The surface this antibody covers is mostly beta strand, with aromatic and aliphatic side chains lying among lysines, an arginine and a few loop residues. It belongs to a bacterial secretion system C-terminal sorting domain-containing protein, of which the sequence here may be one domain.

Target: MYQNYPNPFNPSTTLRYSIPKESVVKLKIYNLLGKEVASLVNNSQPAGVYKYSFDGSNLSSGIYFIYLQAGDFVQTRKMTLLK

Starting antibody Fv: VH: DVQLQESGPSLVKPSQTLSLTCSVTGDSVSSGDWSWIRKFPGNRLEYMGYVFSDGSTSYNPSLKSRISITRDTSKNQYYLDLNSVTTEDTATYYCANLWKVYWGQGTLVTVSA VL: DIVLTQSPATLSVTPGNSVSLSCRASQSIDSMLHWYQQKSHESPRLLIKFATIRQSGIPSRFSGSGSGTDFTLSINSVETEDFGMYFCQQLYQSPFTFGGGTKLEIK

A model of the two together, with the target as the first chain:
């Protein structure tokens, strides 16, 4: 999973990741307290590179983390919303 | 408030299966990912694995052939089974949520004949 | 797997002095690192999340810095209650490994 761009963002950013083989993928956004604030992907995806726009208009400024699950693999990154 | 409580035997014989329960109150085991972590007598912490919100699992490769983590959402519990234990599995076992940062009190399990 | 190397393994300090504890990752982990304190017979206590953010209720003498591969926990004016084990954990990718720990002890 790549760093989101722009970061910091206001109110939108692009999330980008690659899936090396077909997997059940979950792409979620959590706040600093570990509460899920968005779910962008929850399905099987073939191998490939994916982009999603995330709109933080209804969220408070602060630190969030991007959670990517692909099968039994998890990767995370931090992103910063500055309104 | 969220609380995690480990329960199970404090003594297990070599070659048996170590089985532990984590009881969760104040949050749902179907919400987020829930993990098992152990601390060896030398103060070394080891991430063992966890169960995802959908019931699938991810395990530390060092334990992959011996570990099973399961859950029962109706009881709001999740479980650790560690097969074929040896004295090297003597440790304090913790249940934890790594994202919300909750830890149980820990339970010492001794593996001895 | 991502290896976290903590140094020194043991750090002896006189109360009132300041110290720095190191955690080095085998690859970039962004800022996805937590610092814990663990005293004997207790659960780990979260001090710093995401490398630099002090957890609510943690005294301001604790601070974290670093990103990528090199991380530091600083304790200004160590108090007697600070003695114990300190661990780093990466949350960048599974398996979410721990460092070997640093023992902070009275000199």
């Amino acid at each position: 999973m790549y760093q989101n761009y722009p970061n910091p963002f206001n109110p939108s950013t692009t999330l980008r990741y690659s899936i090396p083989k077909e997997s059940v993928v979950k792409l979620k956004i959590y706040n600093l307290l570990g509460k899920e604030v968005a779910s962008l992907v929850n399905n099987s995806q073939p191998a490939g590179v994916y982009k999603y726009s995330f709109d933080g208009s209804n969220l408070s400024s602060g630190i969030y983390f991007i959670y990517l699950q692909a099968g039994d693999f998890v990767q995370t990154r931090k992103m910063t919303l500055l309104k | 408030d969220v609380q995690l409580q480990e329960s199970g035997p404090s003594l297990v014989k070599p070659s048996q299966t170590l089985s532990l329960t984590c009881s969760v109150t104040g949050d749902s085991v179907s919400s987020g990912d829930w993990s098992w972590i152990r601390k060896f007598p030398g103060n070394r912490l080891e991430y063992m694995g966890y169960v995802f919100s959908d019931g699938s699992t991810s395990y530390n490769p060092s334990l992959k052939s011996r570990i099973s983590i399961t859950r029962d959402t109706s009881k709001n519990q999740y479980y650790l089974d560690l097969n074929s234990v040896t004295t090297e599995d003597t440790a304090t076992y913790y249940c934890a949520n790594l994202w919300k940062v909750y830890w149980g009190q820990g339970t010492l399990v001794t593996v001895s004949a | 797997d991502i290896v976290l190397t903590q140094s020194p393994a043991t750090l002896s300090v006189t109360p009132g002095n300041s110290v720095s504890l190191s955690c080095r990752a085998s690859q970039s982990i962004d800022s996805m690192l937590h610092w814990y304190q663990q005293k004997s017979h207790e659960s780990p206590r979260l001090l710093i999340k995401f490398a630099t953010i002090r957890q609510s209720g943690i005294p301001s003498r604790f601070s974290g810095s670093g990103s990528g591969t090199d991380f530091t926990l600083s304790i200004n004016s160590v108090e007697t209650e600070d003695f114990g084990m300190y661990f780093c954990q990466q949350l960048y990718q599974s398996p979410f490994t721990f460092g070997g720990g640093t023992k902070l002890e009275i000199k």

All structures and binding outcomes below are computed predictions, not measurements. Antibody residues carry H: or L: for the heavy or light chain, target residues have no prefix, and numbering is sequential along each chain. Each mutant is built on and compared with the incumbent, the best design so far.

We begin with H:Y50I in CDR-H2, where the tyrosine only grazes Tyr67 and Val74. The mutation is predicted to be beneficial and is kept. Isoleucine makes no lasting contact, while H:Trp99 trades Thr76 for Tyr30. Any benefit seems indirect, and the contacts leave it unexplained.

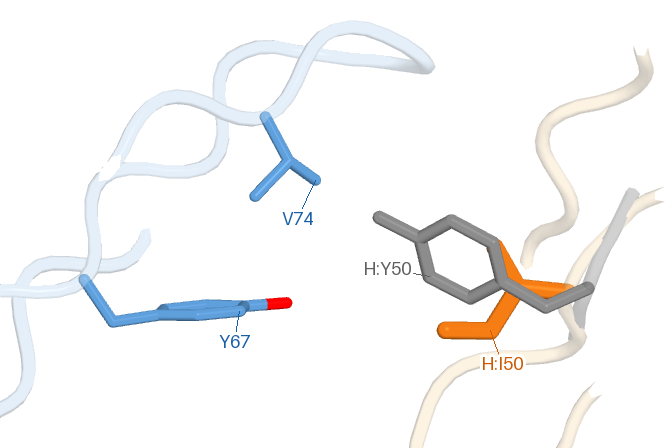
H:Y50I beside Tyr67 and Val74, with the old side chain gray, the new one orange and target residues blue. Dashes in these pictures mark polar contacts in a single prediction; the text follows the consensus of the predictions, so the two can differ.

L:D30N removes the charge from a CDR-L1 aspartate that forms a salt bridge with Arg77 and hydrogen-bonds to the Lys78 backbone. The prediction is neutral, so the incumbent stays. Asparagine makes just a hydrogen bond to Arg77, suggesting that a polar partner suffices here.

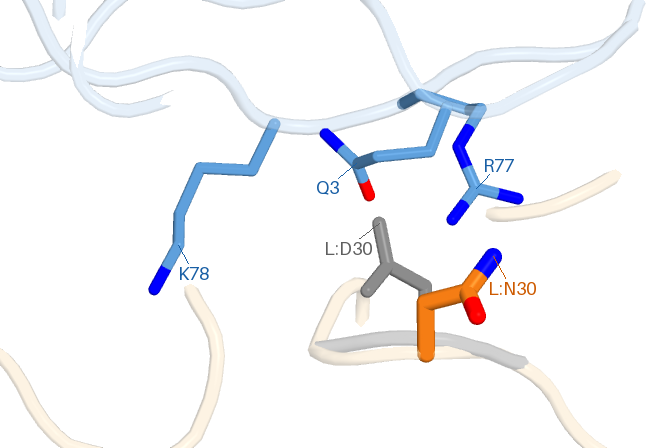
L:D30N with Gln3, Arg77 and Lys78.

Next, H:F52N is paired with L:Y92H. The CDR-H2 phenylalanine rests on Gln69 and Val74; the CDR-L3 tyrosine contacts Gln75 and pairs its backbone with that of Thr76. This mutant comes out ahead in the prediction and becomes the incumbent. H:Asn52 hydrogen-bonds to Tyr67 and Gln69, while L:His92 keeps the pairing, adds a bond to the Thr76 backbone and reaches Arg77. H:Asp33 also gains a salt bridge with Lys28. Better polar matching may be responsible, but neither mutation can be credited alone.

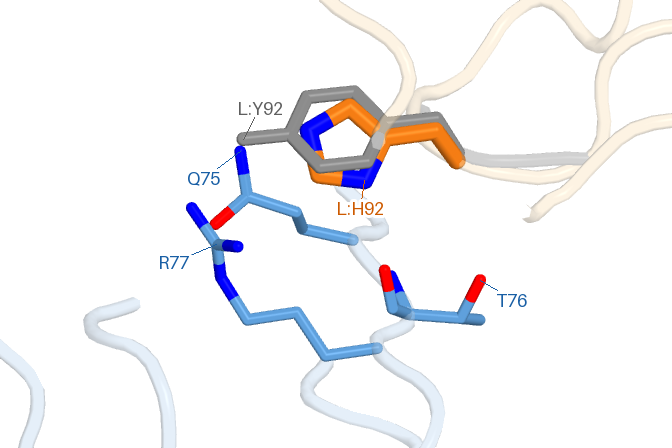
L:Y92H with Gln75, Thr76 and Arg77.

In CDR-L3, L:S94V replaces a serine whose hydroxyl bonds to the backbones of Asp72 and Val74. Predicted binding is essentially unchanged, and serine stays. Valine still lies against Val74 and preserves the main-chain hydrogen bond to it, so the hydroxyl appears dispensable.

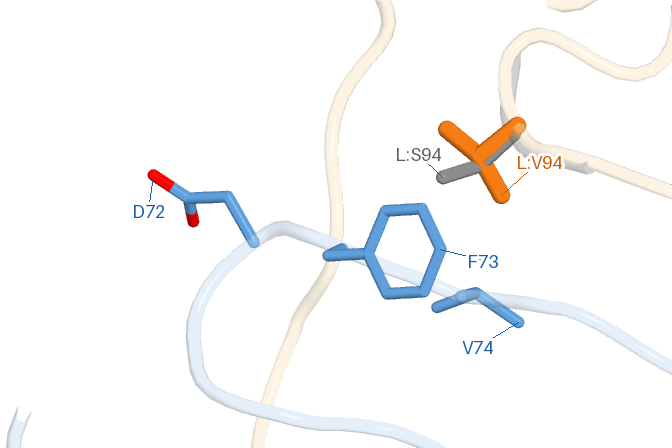
L:S94V with Asp72, Phe73 and Val74.

H:D33S and H:D54A remove acids from CDR-H1 and CDR-H2. These form salt bridges with Lys28 and Lys26 and hydrogen bonds with Tyr30 and Asn42, respectively. The pair is predicted to impair binding severely and is dropped. Serine merely brushes Tyr30, and alanine touches Lys26 without balancing its charge. Leaving both lysines without their acidic partners is the likely cost.

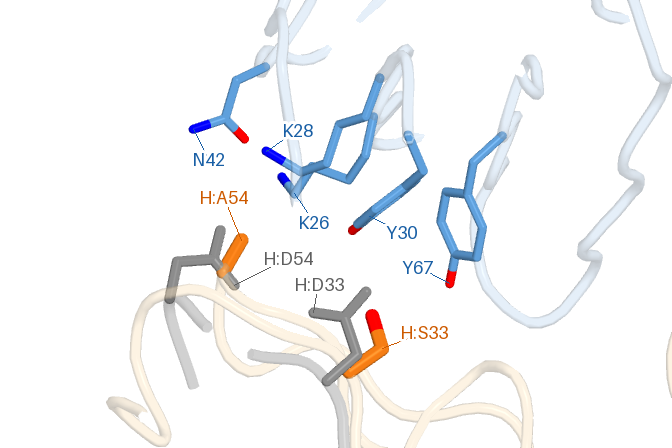
H:D33S and H:D54A with Lys26, Lys28, Tyr30 and Asn42.

H:N52L replaces the amide bonded to Tyr67 and Gln69, while H:K100P replaces a CDR-H3 lysine lying against Gly34. The mutant comes out behind the incumbent in the prediction. Leucine leans on Tyr67, proline meets Leu33, and the salt bridge to Lys28 disappears. Lost polar bonds or a loop constrained by proline could account for this.

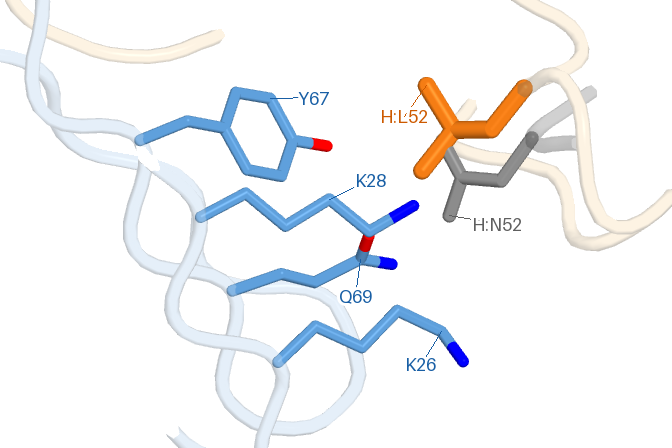
H:N52L with Lys26, Lys28, Tyr67 and Gln69.

Another mutant combines H:T57R, H:S58L, H:W99T and the reversion L:H92Y. In CDR-H2, the H:Thr57 backbone bonds to Gln69 and H:Ser58 engages Asp72. H:Trp99 in CDR-H3 spans Tyr30, Gly34, Phe65 and Tyr67, and L:His92 lies along Gln75 to Arg77. The combination is predicted to be strongly deleterious and is discarded. No reliable bound arrangement emerges. Threonine could hardly cover the tryptophan's aromatic patch, but that is only one possible cause.

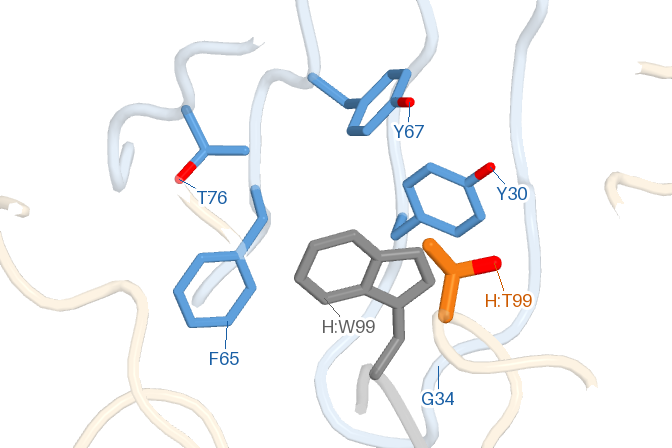
H:W99T with Tyr30, Gly34, Phe65 and Tyr67.

H:D33P and H:N52T alter the aspartate that engages Lys28 and Tyr30 and the asparagine that engages Tyr67 and Gln69. Together they are predicted to impair binding, leaving the incumbent in place. Proline sits against Tyr30 and threonine against Tyr67, without the earlier polar bonds. Simple packing may be poor compensation on this polar stretch.

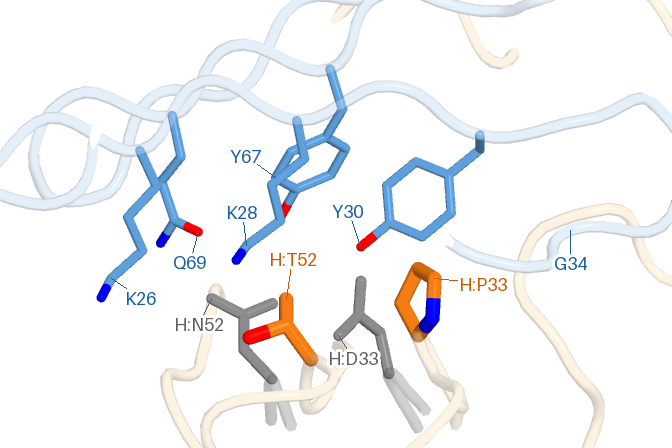
H:N52T and H:D33P with Lys28, Tyr30, Tyr67 and Gln69.

Now the reversion H:I50Y joins H:S58H, L:F50I and L:I53N. H:Ile50 has no stable partner, and H:Ser58 contacts Asp72. In CDR-L2, L:Phe50 covers Leu32, Phe65 and Lys78, and L:Ile53 touches Ile63. The set is predicted to improve binding, and all four mutations carry forward.

H:Tyr50 now hydrogen-bonds to Tyr67, and H:His58 holds Asp72 while reaching Val74. L:Ile50 adds Ile63 to the phenylalanine's partners, and L:Asn53 rests on Leu32. Meanwhile, H:Asn52 loses its hydrogen bonds and H:Asp33 its salt bridge, so neither interaction looks indispensable. Broader packing may outweigh those losses. Tyrosine's return could help in this new context or simply be carried by its companions.

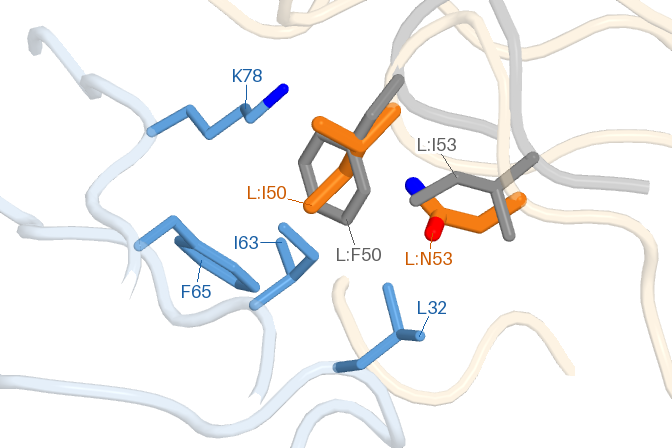
L:F50I and L:I53N with Leu32, Ile63, Phe65 and Lys78.

L:S94M revisits the serine that bonds to the Val74 backbone through both its hydroxyl and its main chain. In the prediction, this mutant falls far behind the incumbent. Methionine keeps the main-chain bond and touches Val74, but H:His58 shifts from Asp72 to Gln69. Since valine is tolerated without a hydroxyl, methionine's length probably crowds this junction between the chains.

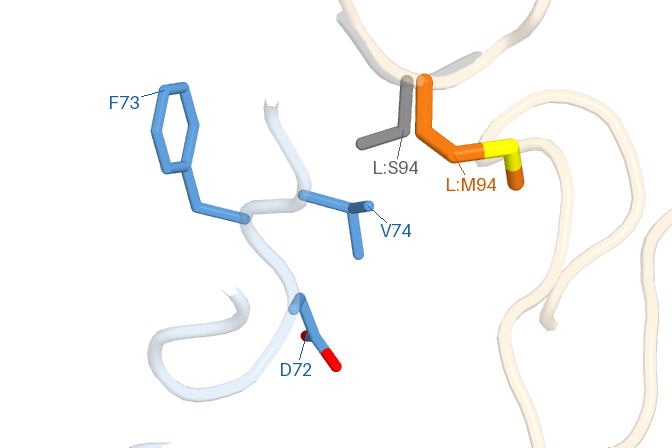
L:S94M with Asp72, Phe73 and Val74.

H:Y50Q changes the tyrosine bonded to Tyr67, and L:L91F changes a CDR-L3 leucine whose backbone bonds to Thr76. A strongly deleterious effect is predicted, so neither is kept. Both hydrogen bonds survive, although L:Asp30 loses Arg77 and H:Asp33 regains Lys28. The antibody may settle differently, but the local contacts do not explain the loss.

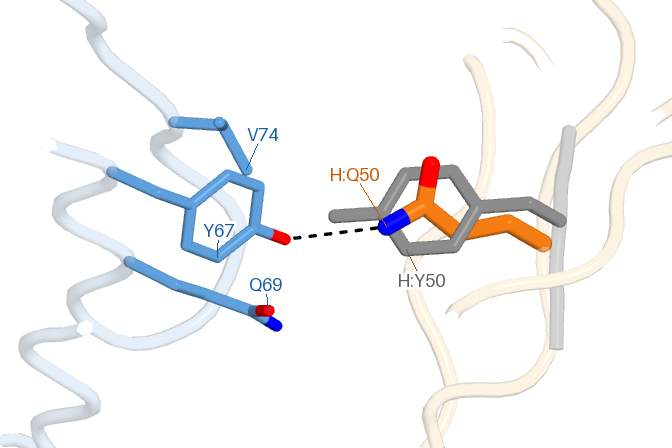
H:Y50Q with Tyr67, Gln69 and Val74.

H:W99Y comes with L:S31W, L:K49L and L:H92T. The tryptophan covers the aromatic patch and Thr76, L:Ser31 in CDR-L1 touches Lys78, framework L:Lys49 bonds to the Leu32 and Leu33 backbones, and L:His92 follows Gln75 to Arg77. These mutations are predicted to impair binding greatly, and the incumbent stands. The complex is too uncertain for contacts to be read. A smaller ring, added bulk near Lys78 or missing hydrogen bonds could each contribute.

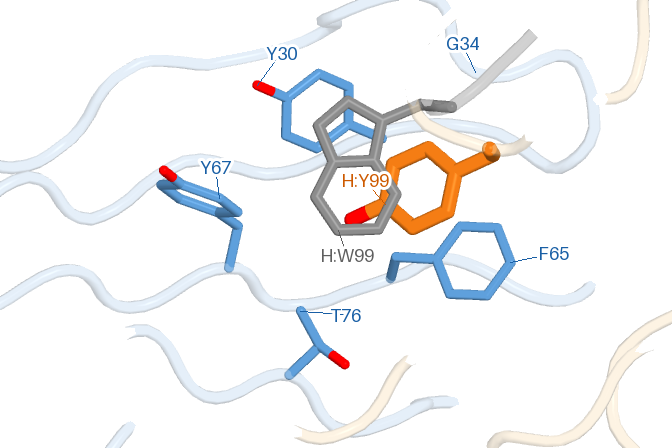
H:W99Y with Tyr30, Phe65, Tyr67 and Thr76.

L:Q93T and L:S94V change neighbours in CDR-L3: the glutamine touches Phe73 and hydrogen-bonds to Gln75, and the serine bonds to Val74. The pair is predicted to be neutral and is not adopted. Threonine gives up Phe73 but keeps the Gln75 bond, and valine maintains the backbone pairing. Those retained bonds may be enough for this segment.

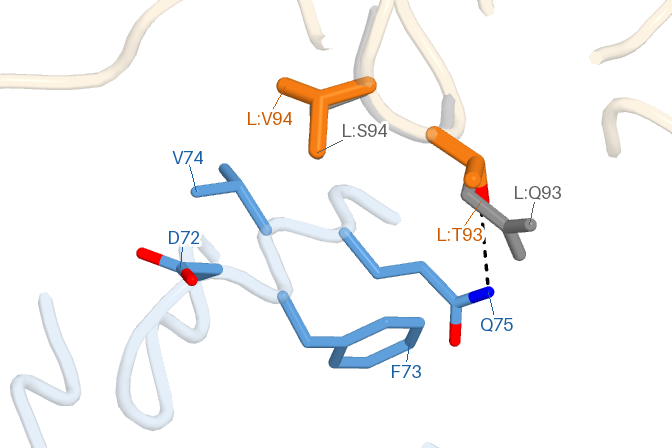
L:S94V and L:Q93T with Phe73, Val74 and Gln75.

H:T57S accompanies three CDR-L3 mutations, L:L91S, L:Q93H and L:F96L. H:Thr57 scarcely reaches Gln69, the L:Leu91 backbone bonds to Thr76, L:Gln93 meets Phe73 and Gln75, and L:Phe96 rests on Val74. The prediction puts this mutant far behind, and it is set aside. It cannot be placed on the target with confidence. Shrinking the leucine and phenylalanine might undermine the loop's shape, though this is conjecture.

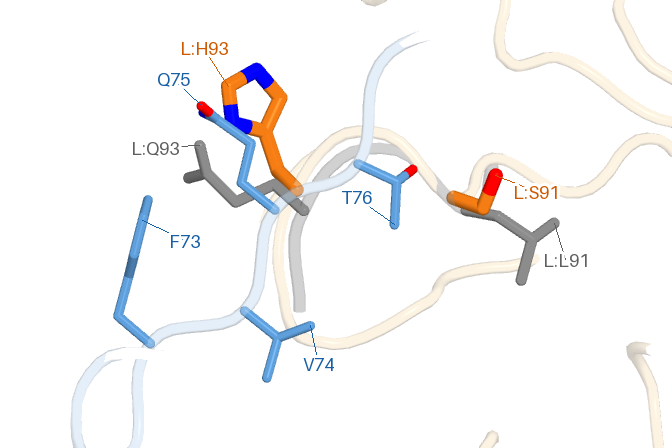
L:Q93H and L:L91S laid onto the incumbent's pose, with Phe73, Val74, Gln75 and Thr76.

L:K49F replaces the framework lysine that lies against Leu32 and hydrogen-bonds to the Leu32 and Leu33 backbones. This mutation is predicted to be highly deleterious, so lysine remains. Phenylalanine still touches Leu32 but cannot donate those bonds, and L:Asn53 loses its own contact there. The target loop probably needs a donor for its backbone carbonyls, despite its hydrophobic side chains.

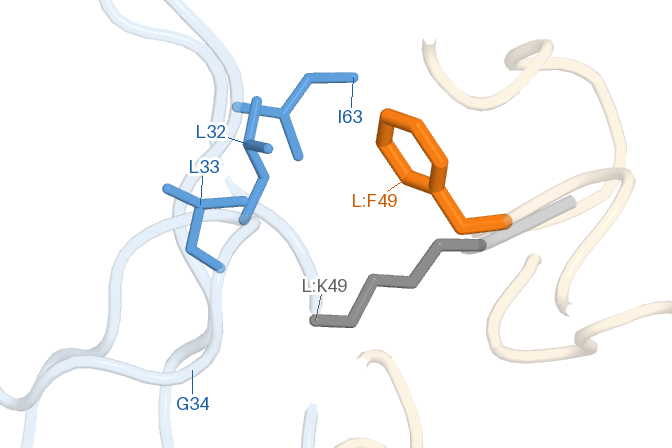
L:K49F with Leu32, Leu33, Gly34 and Ile63.

The best design overall carries H:F52N, H:S58H, L:F50I, L:I53N and L:Y92H, with H:Tyr50 restored. It comes out far ahead of the start in the prediction, and its interface is modelled with confidence.

Final antibody Fv: VH: DVQLQESGPSLVKPSQTLSLTCSVTGDSVSSGDWSWIRKFPGNRLEYMGYVNSDGSTHYNPSLKSRISITRDTSKNQYYLDLNSVTTEDTATYYCANLWKVYWGQGTLVTVSA VL: DIVLTQSPATLSVTPGNSVSLSCRASQSIDSMLHWYQQKSHESPRLLIKIATNRQSGIPSRFSGSGSGTDFTLSINSVETEDFGMYFCQQLHQSPFTFGGGTKLEIK

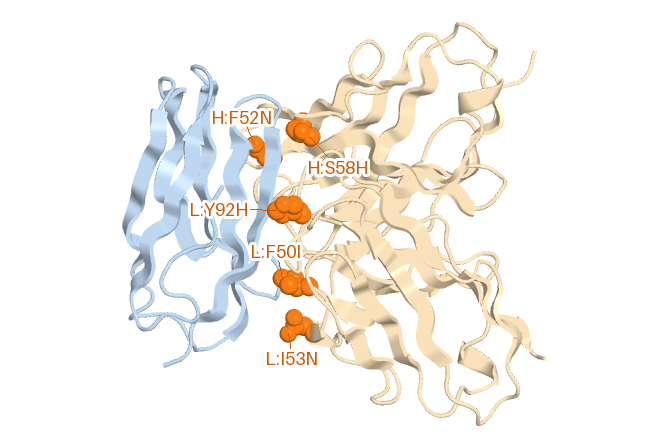
The whole final complex, with the target pale blue, the antibody pale orange and side chains that differ from the start as orange spheres.

For this target, the predictions favor hydrophobic cover around Phe65 and Tyr67, supplied here by the large ring of H:Trp99, together with L:Met32 and L:Ile50. Around that patch they favor polar partners: an acid at H:Asp54 facing Lys26, with H:Asp33 retained nearby, and a long hydrogen-bond donor at L:Lys49. Polar residues also serve at H:Tyr50, H:Asn52, H:His58 and L:His92, though their gains appear only in combinations. CDR-L3 is best kept paired with the Val74 and Thr76 backbones, with a compact residue in place at L:Ser94. There is some latitude at L:Asp30 and L:Gln93, where other polar side chains are tolerated.

The clearest things to avoid, each predicted from a single mutation, are a long side chain replacing L:Ser94 and a nonpolar ring replacing L:Lys49. Grouped mutations also argue, less specifically, against removing both H:Asp33 and H:Asp54, shrinking H:Trp99, or remodelling L:Leu91 and L:Phe96.